# Antibody mutations at the loops and strands of a Flammeovirga cystatin domain

A surface rich in glycine and small aliphatic residues poses a chemical problem: it exposes backbone groups that give up water on binding, yet offers few large side chains to grip. The target here, a cystatin domain-containing protein from Flammeovirga, presented such loops beside strands carrying polar and charged residues.

Target sequence: MLFSCDNSNKDTSKNQMEKQVPLVGGWSDSSITPEVKEAVNFIISTMDKPASLKEIISAKSQVVQGMNYEVIFSLEDNSVWTGKVYRDLKGNFTLSKPIEKKVD

Starting antibody Fv: VH: EVQLLESGGGLVQPGGSLRLSCAASGFTFSDYNMSWVRQAPGKGLEWVSAISVDGDSTYYADSVKGRFTISRDNSKNTLYLQMNSLRDEDTAVYYCAKEGLRKGSVPLDDWGQGTLVTVSS VL: DIQMTQSPSSLSASVGDRVTITCQASQDIESDLNWYQQRPGKAPKLLIFEADELATGVPSRFSGSGSGTDFTFTISSLQPEDIATYYCQQTYENPWTFGQGTKLEIK

Predicted starting complex, target first:
Amino acid sequence: MLFSCDNSNKDTSKNQMEKQVPLVGGWSDSSITPEVKEAVNFIISTMDKPASLKEIISAKSQVVQGMNYEVIFSLEDNSVWTGKVYRDLKGNFTLSKPIEKKVD
Amino acid sequence: EVQLLESGGGLVQPGGSLRLSCAASGFTFSDYNMSWVRQAPGKGLEWVSAISVDGDSTYYADSVKGRFTISRDNSKNTLYLQMNSLRDEDTAVYYCAKEGLRKGSVPLDDWGQGTLVTVSS
Amino acid sequence: DIQMTQSPSSLSASVGDRVTITCQASQDIESDLNWYQQRPGKAPKLLIFEADELATGVPSRFSGSGSGTDFTFTISSLQPEDIATYYCQQTYENPWTFGQGTKLEIK
Repeated sequence: MLFSCDNSNKDTSKNQMEKQVPLVGGWSDSSITPEVKEAVNFIISTMDKPASLKEIISAKSQVVQGMNYEVIFSLEDNSVWTGKVYRDLKGNFTLSKPIEKKVD
Repeated sequence: EVQLLESGGGLVQPGGSLRLSCAASGFTFSDYNMSWVRQAPGKGLEWVSAISVDGDSTYYADSVKGRFTISRDNSKNTLYLQMNSLRDEDTAVYYCAKEGLRKGSVPLDDWGQGTLVTVSS
Repeated sequence: DIQMTQSPSSLSASVGDRVTITCQASQDIESDLNWYQQRPGKAPKLLIFEADELATGVPSRFSGSGSGTDFTFTISSLQPEDIATYYCQQTYENPWTFGQGTKLEIK
């Protein structure tokens, strides 16, 4: 039995992966949790024009006094964006820096 | 005024154990992540361990994993480091440090005076 | 692990001099860099965070700059009380790592 179907971040056999516990210290990869979805929705709400989410491409989290999130997502117009937000212990979000549209 | 006061250092033989404490005052202890940083005599700084506000997330340097355990008691405003299976290379001053509020980087914005741990073979 | 390389390892300067210390990260750490001062026999003290933000109560003669991999720490006019070892630290990813330190002496 030499070869396993080793599947980083999942194959369908591991439904949504064993979720990593958020880590104190530096940034680490995050699954697409409800909190990550809230972070992306918050970022979209700060945009000048209404926009519809297409896909959350990736997320990172960092345990601080609350949670920092860095997310990459696409909108229905196929533009790709990155944002950093802080979620305090009460669940309130703030932008950590201006949102950026990715080129590429 | 933030104050962090370490205690529990001393002389111990290799393979021995020590428990460090850090008494905190002057801030809401339960709102801040905490770290232990050590400095071997004449050497630089090493981030040894850290713990989140609720204790649910911890970090250990590879050199101490399995031997050291960080914990906190928010009701007593105290941070702990249980150090087991001590080795000569664990000889250092151990500092308790408070993480600052989130703003860009994550600084260690207040430090205790340190407590010396000497592991003598 | 991200290695942080400081230069120089030591230096001597006169009161009033401009002092520059550099810190290089082995990979891009954005601006997740802190600078600490450790006076002889004392605990480290935060001077600068996020590469260029002065910590509360730190004199304006201290400054930092840089992003990515190359960072600079500057003392605009050296004072006698600035005798210390200075450390940079990245907090971008675990493990957090410090530079090896720069020992500053006054001539």

Nothing was measured in the laboratory, so every structure and effect described is a computed prediction. Antibody residues are marked HC (heavy chain) or LC (light chain) and numbered sequentially along each chain; unmarked residues belong to the target. Each variant was compared with its parent, the best design at that point.

## The charged edge and CDR-H3

The first variant carried LC Glu30Asp in CDR-L1, where the glutamate formed a salt bridge with Lys84 near the like-charged Glu70. Affinity was expected to stay about the same, and the parent was kept. Aspartate preserved both the attraction and the repulsion, suggesting that either acid could serve.

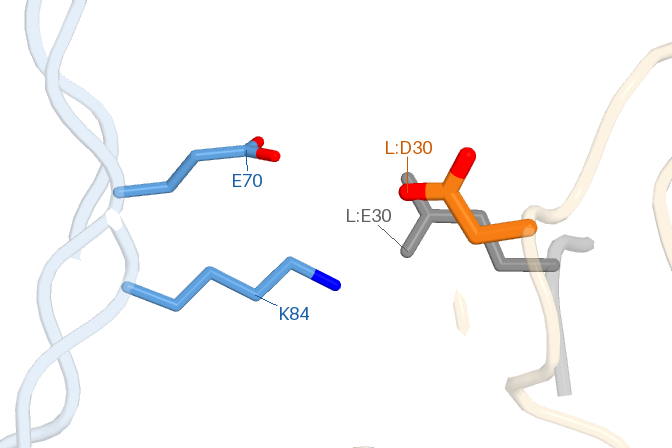
LC Glu30Asp beside Glu70 and Lys84, with the old side chain gray, the new one orange and target residues blue. Each close-up shows one of several predicted models, with close polar atoms joined by dashes; the discussion ignores those that don't recur across predictions.

HC Arg102Ile and HC Lys103Asn removed two positive charges from CDR-H3. The arginine had packed against Val64 and Tyr86, while the lysine had no stable contact. The pair was expected to enhance affinity, and this variant became the parent. Neither new side chain engaged much, but HC Leu101 took over the packing and the HC Gly104 backbone hydrogen-bonded to Asn68. A repositioned loop may have outweighed the loss of two hydrogen bonds elsewhere.

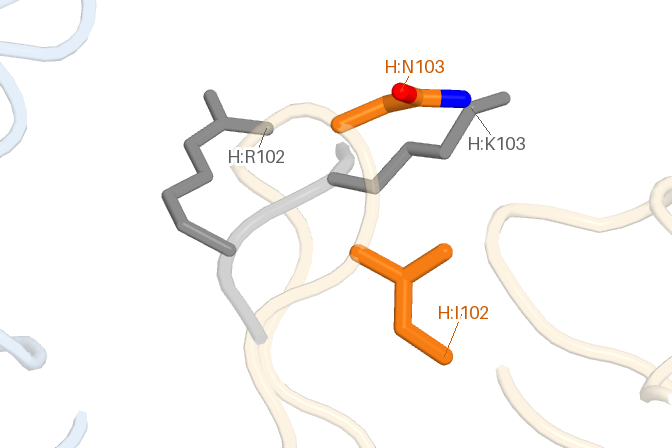
HC Arg102Ile and HC Lys103Asn, with the old binder laid onto the new pose and no target residue near enough to draw.

## Heavy- and light-chain loops around Val24 and Trp27

The next variant combined HC Ser52Leu, HC Val106Tyr, LC Glu30Asp and LC Tyr92Gln. HC Ser52 had grazed Val24 and Val63, and HC Val106 had rested on Val64. LC Glu30 paired with Lys84, while LC Tyr92 packed on Trp27 and hydrogen-bonded to its backbone and to Lys60. The calculation strongly disfavored the combination and gave no reliable pose. Since the aspartate had been neutral alone, crowding or lost aromatic packing seemed likelier causes.

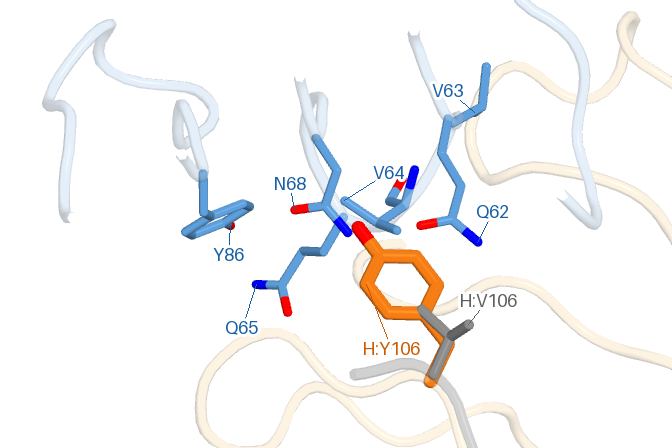
HC Val106Tyr near Gln62, Val64 and Tyr86, with the variant laid onto the earlier pose.

HC Asn33Tyr, HC Ile51His, HC Ser52Tyr and LC Glu93Trp introduced four aromatic rings. HC Asn33 had contacted Val24 and Val64 and hydrogen-bonded to the Val63 backbone; the others only brushed Val24, Val63, Gly26 or Trp27. A much weaker binder was expected. The complex could not be modelled with confidence, perhaps because there was too little room for the added bulk.

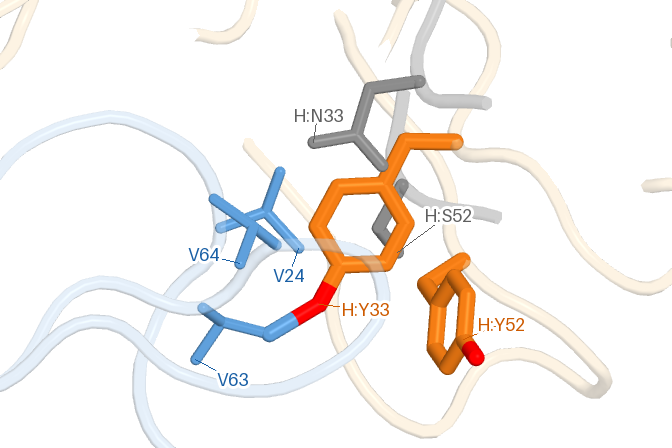
HC Asn33Tyr and HC Ser52Tyr with Val24, Val63 and Val64.

HC Thr58Ile, HC Asn103Gly, HC Pro107Gly and LC Trp96Leu were made together. Of the original residues, only LC Trp96, lying against Gly25, had made substantial contact. This variant was expected to be a stronger binder and replaced the parent. LC Leu96 still covered Gly25, the LC Thr91 backbone gained a hydrogen bond to Gln62, and HC Ser57 regained one to the Pro22 backbone. HC Asn33 switched its backbone partner from Val63 to Val64. Smaller, more flexible residues may have let the loops settle, although no single mutation could be credited.

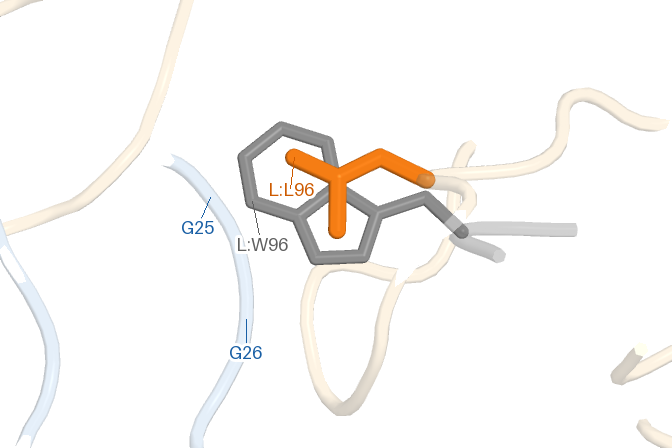
LC Trp96Leu beside Gly25 and Gly26.

Another variant comprised HC Ser52Val, LC Glu30Phe, LC Thr91Asn and LC Asn94Gly. These positions had supplied, respectively, light contact with Val24 and Val63, the Lys84 salt bridge, the Gln62 bond, and hydrogen bonds to the Val24 and Gly26 backbone. The set was expected to reduce affinity sharply. No dependable pose emerged, plausibly because two polar anchors were removed at once.

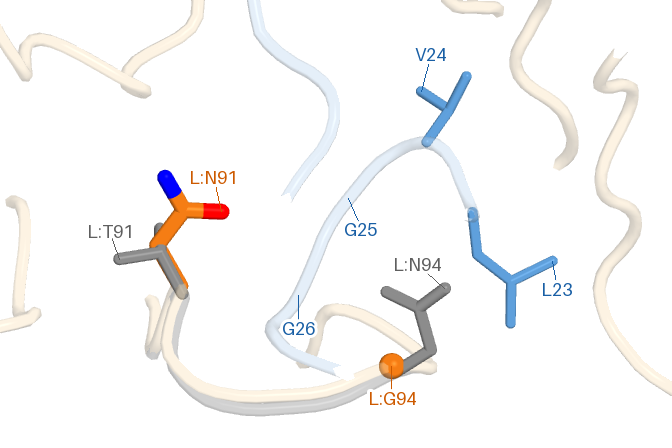
LC Asn94Gly and LC Thr91Asn near Leu23 through Gly26, with the variant laid onto the earlier pose.

## Asparagines facing the target backbone

HC Asn33Ser shortened the CDR-H1 side chain that hydrogen-bonded to the Val64 backbone. This single mutation was heavily disfavored by the calculation. Serine merely skimmed Val24, Val63 and Val64, and HC Ser57 also lost its bond to Val24. The hydroxyl was probably too short to stand in for the amide.

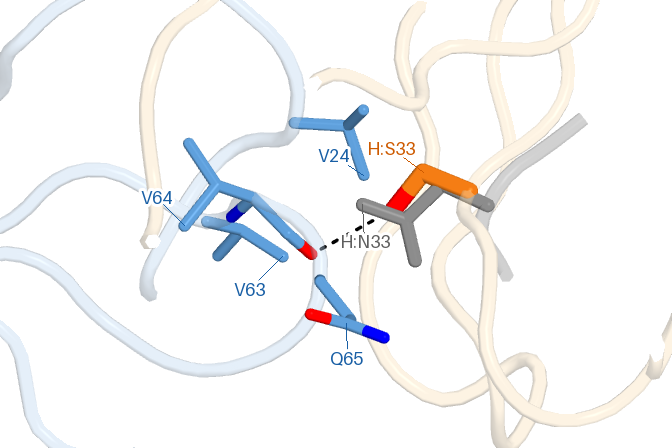
HC Asn33Ser near Val24, Val63, Val64 and Gln65.

LC Asn94His replaced the CDR-L3 amide that bound the backbone of Val24 and Gly26. A large reduction in affinity was expected. Histidine kept both bonds and packed on Leu23 and Gly26, but HC Trp47 lost its contact with Gly25 and HC Ser57 its bond to Val24. The larger side chain may have shifted the target loop against the heavy chain.

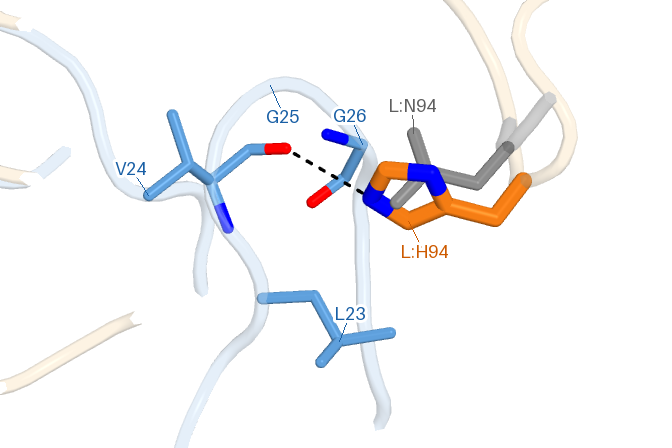
LC Asn94His alongside Leu23, Val24, Gly25 and Gly26.

## The rim of the interface

HC Asp31Glu and HC Gly100Ala enlarged two residues that lightly touched Gln65; the aspartate also approached Leu89. The variant was expected to be a weaker binder. HC Glu31 packed against Leu89, and HC Ala100 made no lasting contact. A charge against leucine or a stiffer CDR-H3 could have been responsible, but the two were not separated.

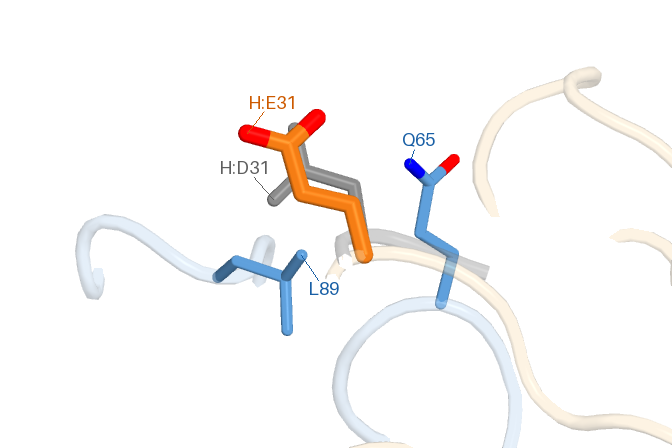
HC Asp31Glu beside Gln65 and Leu89.

HC Gly104Val added a branched side chain where the CDR-H3 backbone bonded to Asn68. The calculation disfavored it by a wide margin. The bond survived, and valine added packing on Tyr86 and Ser96, so the contacts did not explain the loss. The loop may have needed a conformation that glycine adopts most easily.

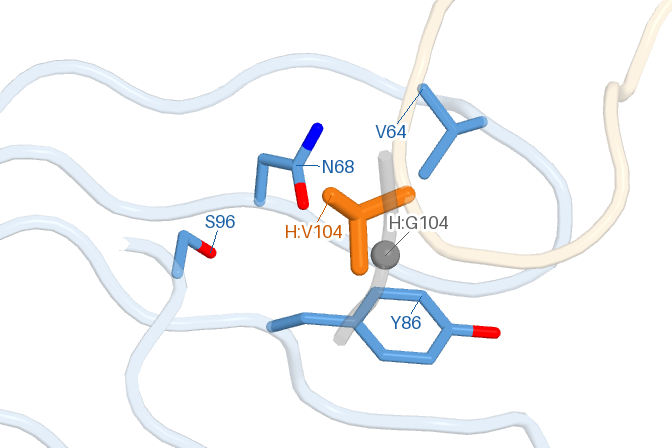
HC Gly104Val among Val64, Asn68, Tyr86 and Ser96.

HC Asp31Val placed a hydrophobic residue at the position with marginal contacts to Gln65 and Leu89. It was expected to reduce affinity greatly, and no trustworthy pose was obtained. Such slight contacts could not account for this; the aspartate may instead have helped to shape CDR-H1.

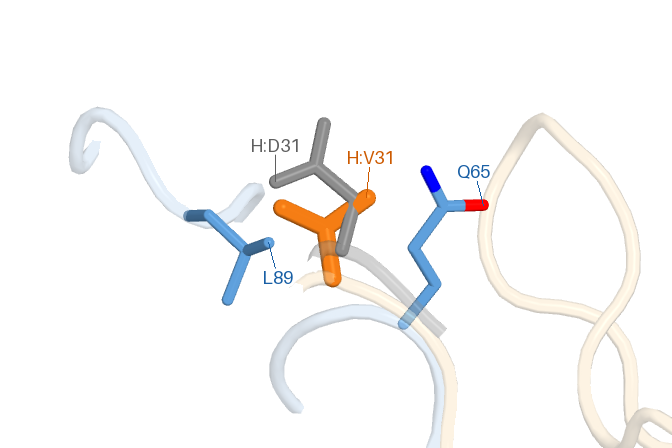
HC Asp31Val with Gln65 and Leu89.

LC Asp32Leu exchanged the CDR-L1 residue that hydrogen-bonded to Trp27. The result was expected to be a far weaker binder, and its placement on the target was uncertain. Leucine cannot accept a hydrogen bond, so it probably left the tryptophan without a polar partner.

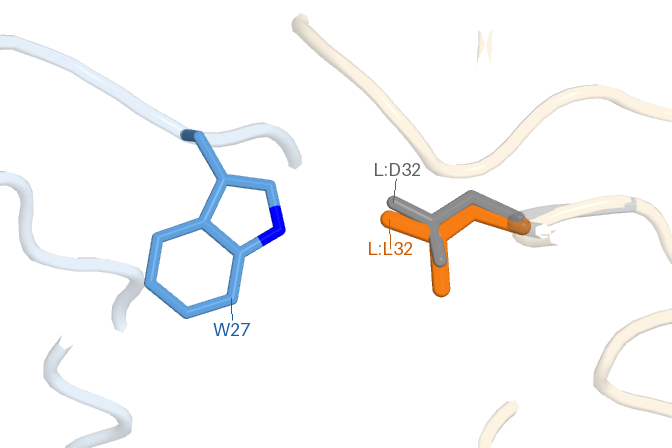
LC Asp32Leu next to Trp27, with the variant laid onto the earlier pose.

## CDR-H2 and the Pro22 patch

HC Ser57Phe replaced a hydroxyl that bonded to the backbone of Pro22 and Val24. The mutation was expected to enhance affinity and was carried into the new parent. The ring packed against Val21, Pro22, Val63 and Met67, while HC Asn33 gained packing and hydrogen bonds with Gln65. Covering a nonpolar patch that spanned two target loops apparently more than repaid the two lost bonds.

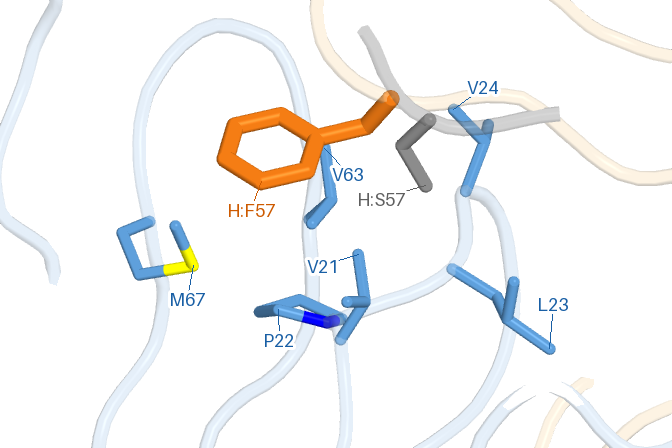
HC Ser57Phe amid Val21, Pro22, Val24, Val63 and Met67.

HC Phe57Ala then trimmed that ring, with its four nonpolar partners, to a methyl group. Weaker binding was expected. Alanine still touched Pro22 and Val63 but could not reach Val21 or Met67, supporting the view that the extent of the packing mattered.

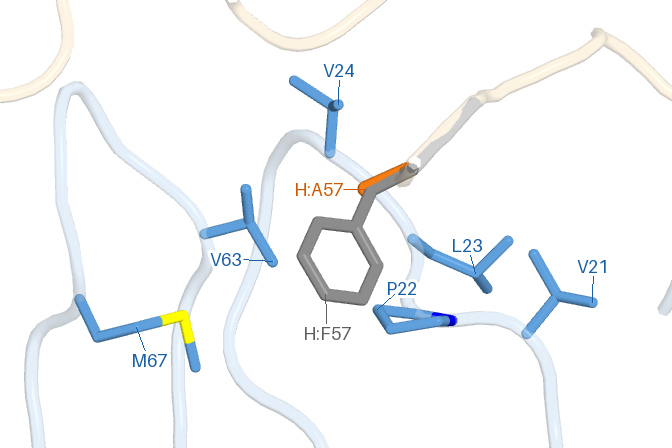
HC Phe57Ala near Val21, Pro22, Val63 and Met67.

## Loop contacts from Leu23 to Asn68

LC Asp32Glu and LC Asn94Gln each added a methylene, to the partner of Trp27 and to that of the Val24 and Gly26 backbone, respectively. The calculation disfavored the pair. Glutamate retained its bond, whereas glutamine packed on Leu23 and kept only the bond to Val24. HC Trp47 lost contact with Val24 and Gly25. As with histidine, a larger residue at LC position 94 may have displaced the loop, although the glutamate could also have contributed.

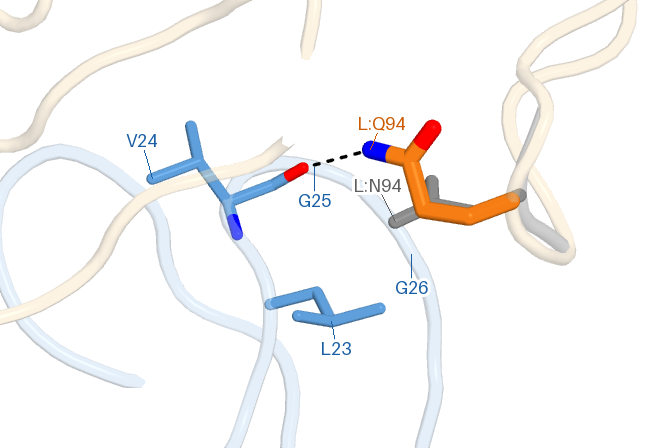
LC Asn94Gln beside Leu23, Val24, Gly25 and Gly26.

HC Gly104Met put a long, unbranched side chain on the residue whose backbone bound Asn68. It was expected to reduce affinity. Methionine preserved that bond and reached Ser96, but HC Asn33 lost its hydrogen bonds to Gln65. Together with the valine result, this suggested that a side chain here disturbed the fit despite adding contact.

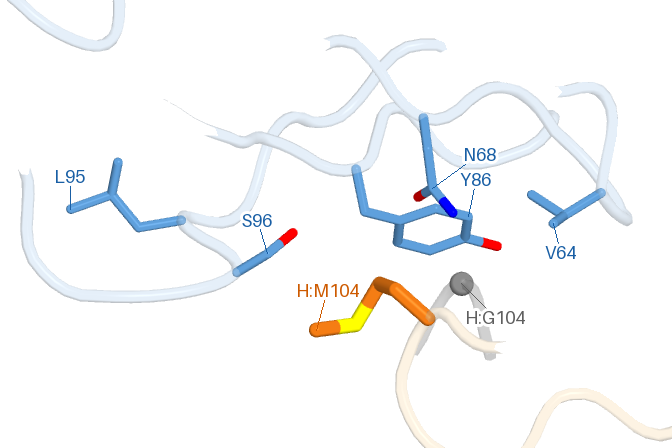
HC Gly104Met near Val64, Asn68, Tyr86 and Ser96.

HC Ser52Val, HC Phe57Leu, HC Gly104Tyr and HC Val106Thr altered both the ring on the Pro22 patch and the glycine bonded to Asn68. The serine and valine had made only glancing contacts, including with Val63 and Val64, respectively. This variant was strongly disfavored by the calculation and had no well-defined pose. Losing the ring and the glycine were both plausible causes, given the earlier single mutations.

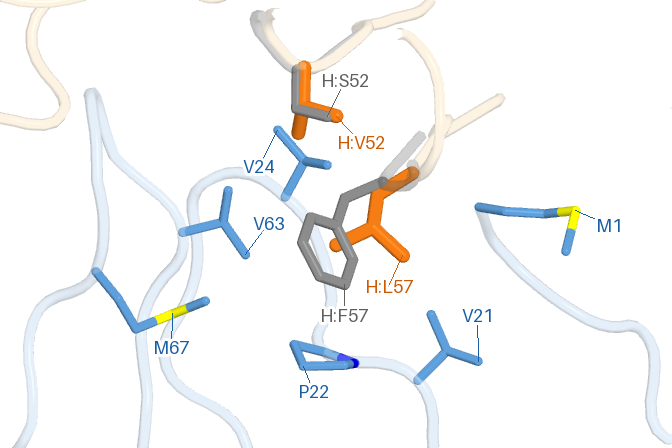
HC Phe57Leu and HC Ser52Val with Val21, Pro22, Val24, Val63 and Met67.

## The interface as a whole

The best design carried HC Ser57Phe, HC Thr58Ile, HC Arg102Ile, HC Lys103Gly, HC Pro107Gly and LC Trp96Leu. It was expected to be a much stronger binder than the starting antibody, although its modelled interface was only moderately confident.

Final sequence: VH: EVQLLESGGGLVQPGGSLRLSCAASGFTFSDYNMSWVRQAPGKGLEWVSAISVDGDFIYYADSVKGRFTISRDNSKNTLYLQMNSLRDEDTAVYYCAKEGLIGGSVGLDDWGQGTLVTVSS VL: DIQMTQSPSSLSASVGDRVTITCQASQDIESDLNWYQQRPGKAPKLLIFEADELATGVPSRFSGSGSGTDFTFTISSLQPEDIATYYCQQTYENPLTFGQGTKLEIK

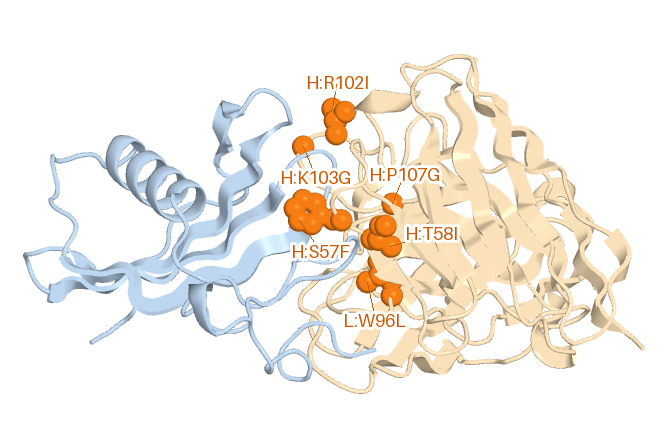
The final complex, with the target pale blue, the binder pale orange and side chains differing from the start shown as orange spheres.

The predictions favored a large nonpolar side chain, phenylalanine at HC position 57, over Val21, Pro22, Val63 and Met67. Around it they favored compact polar partners: HC Asn33 for Val64 and Gln65, LC Asn94 for the Val24 and Gly26 backbone, and LC Asp32 for Trp27. HC Trp47, HC Ala50 and LC Leu96 covered Val24 and Gly25, and LC Tyr92 packed on Trp27. Either acid at LC position 30 suited Lys84, while glycine was preferred at HC position 104, facing Asn68.

The calculations argued against resizing the two asparagines, giving HC Gly104 a side chain, or making HC Asp31 or LC Asp32 hydrophobic. Enlarging HC Ser52 was also suspect, though it was never tested alone. Added bulk was favored where it covered the nonpolar patch, and disfavored beside the backbone hydrogen bonds of LC Asn94 and HC Gly104.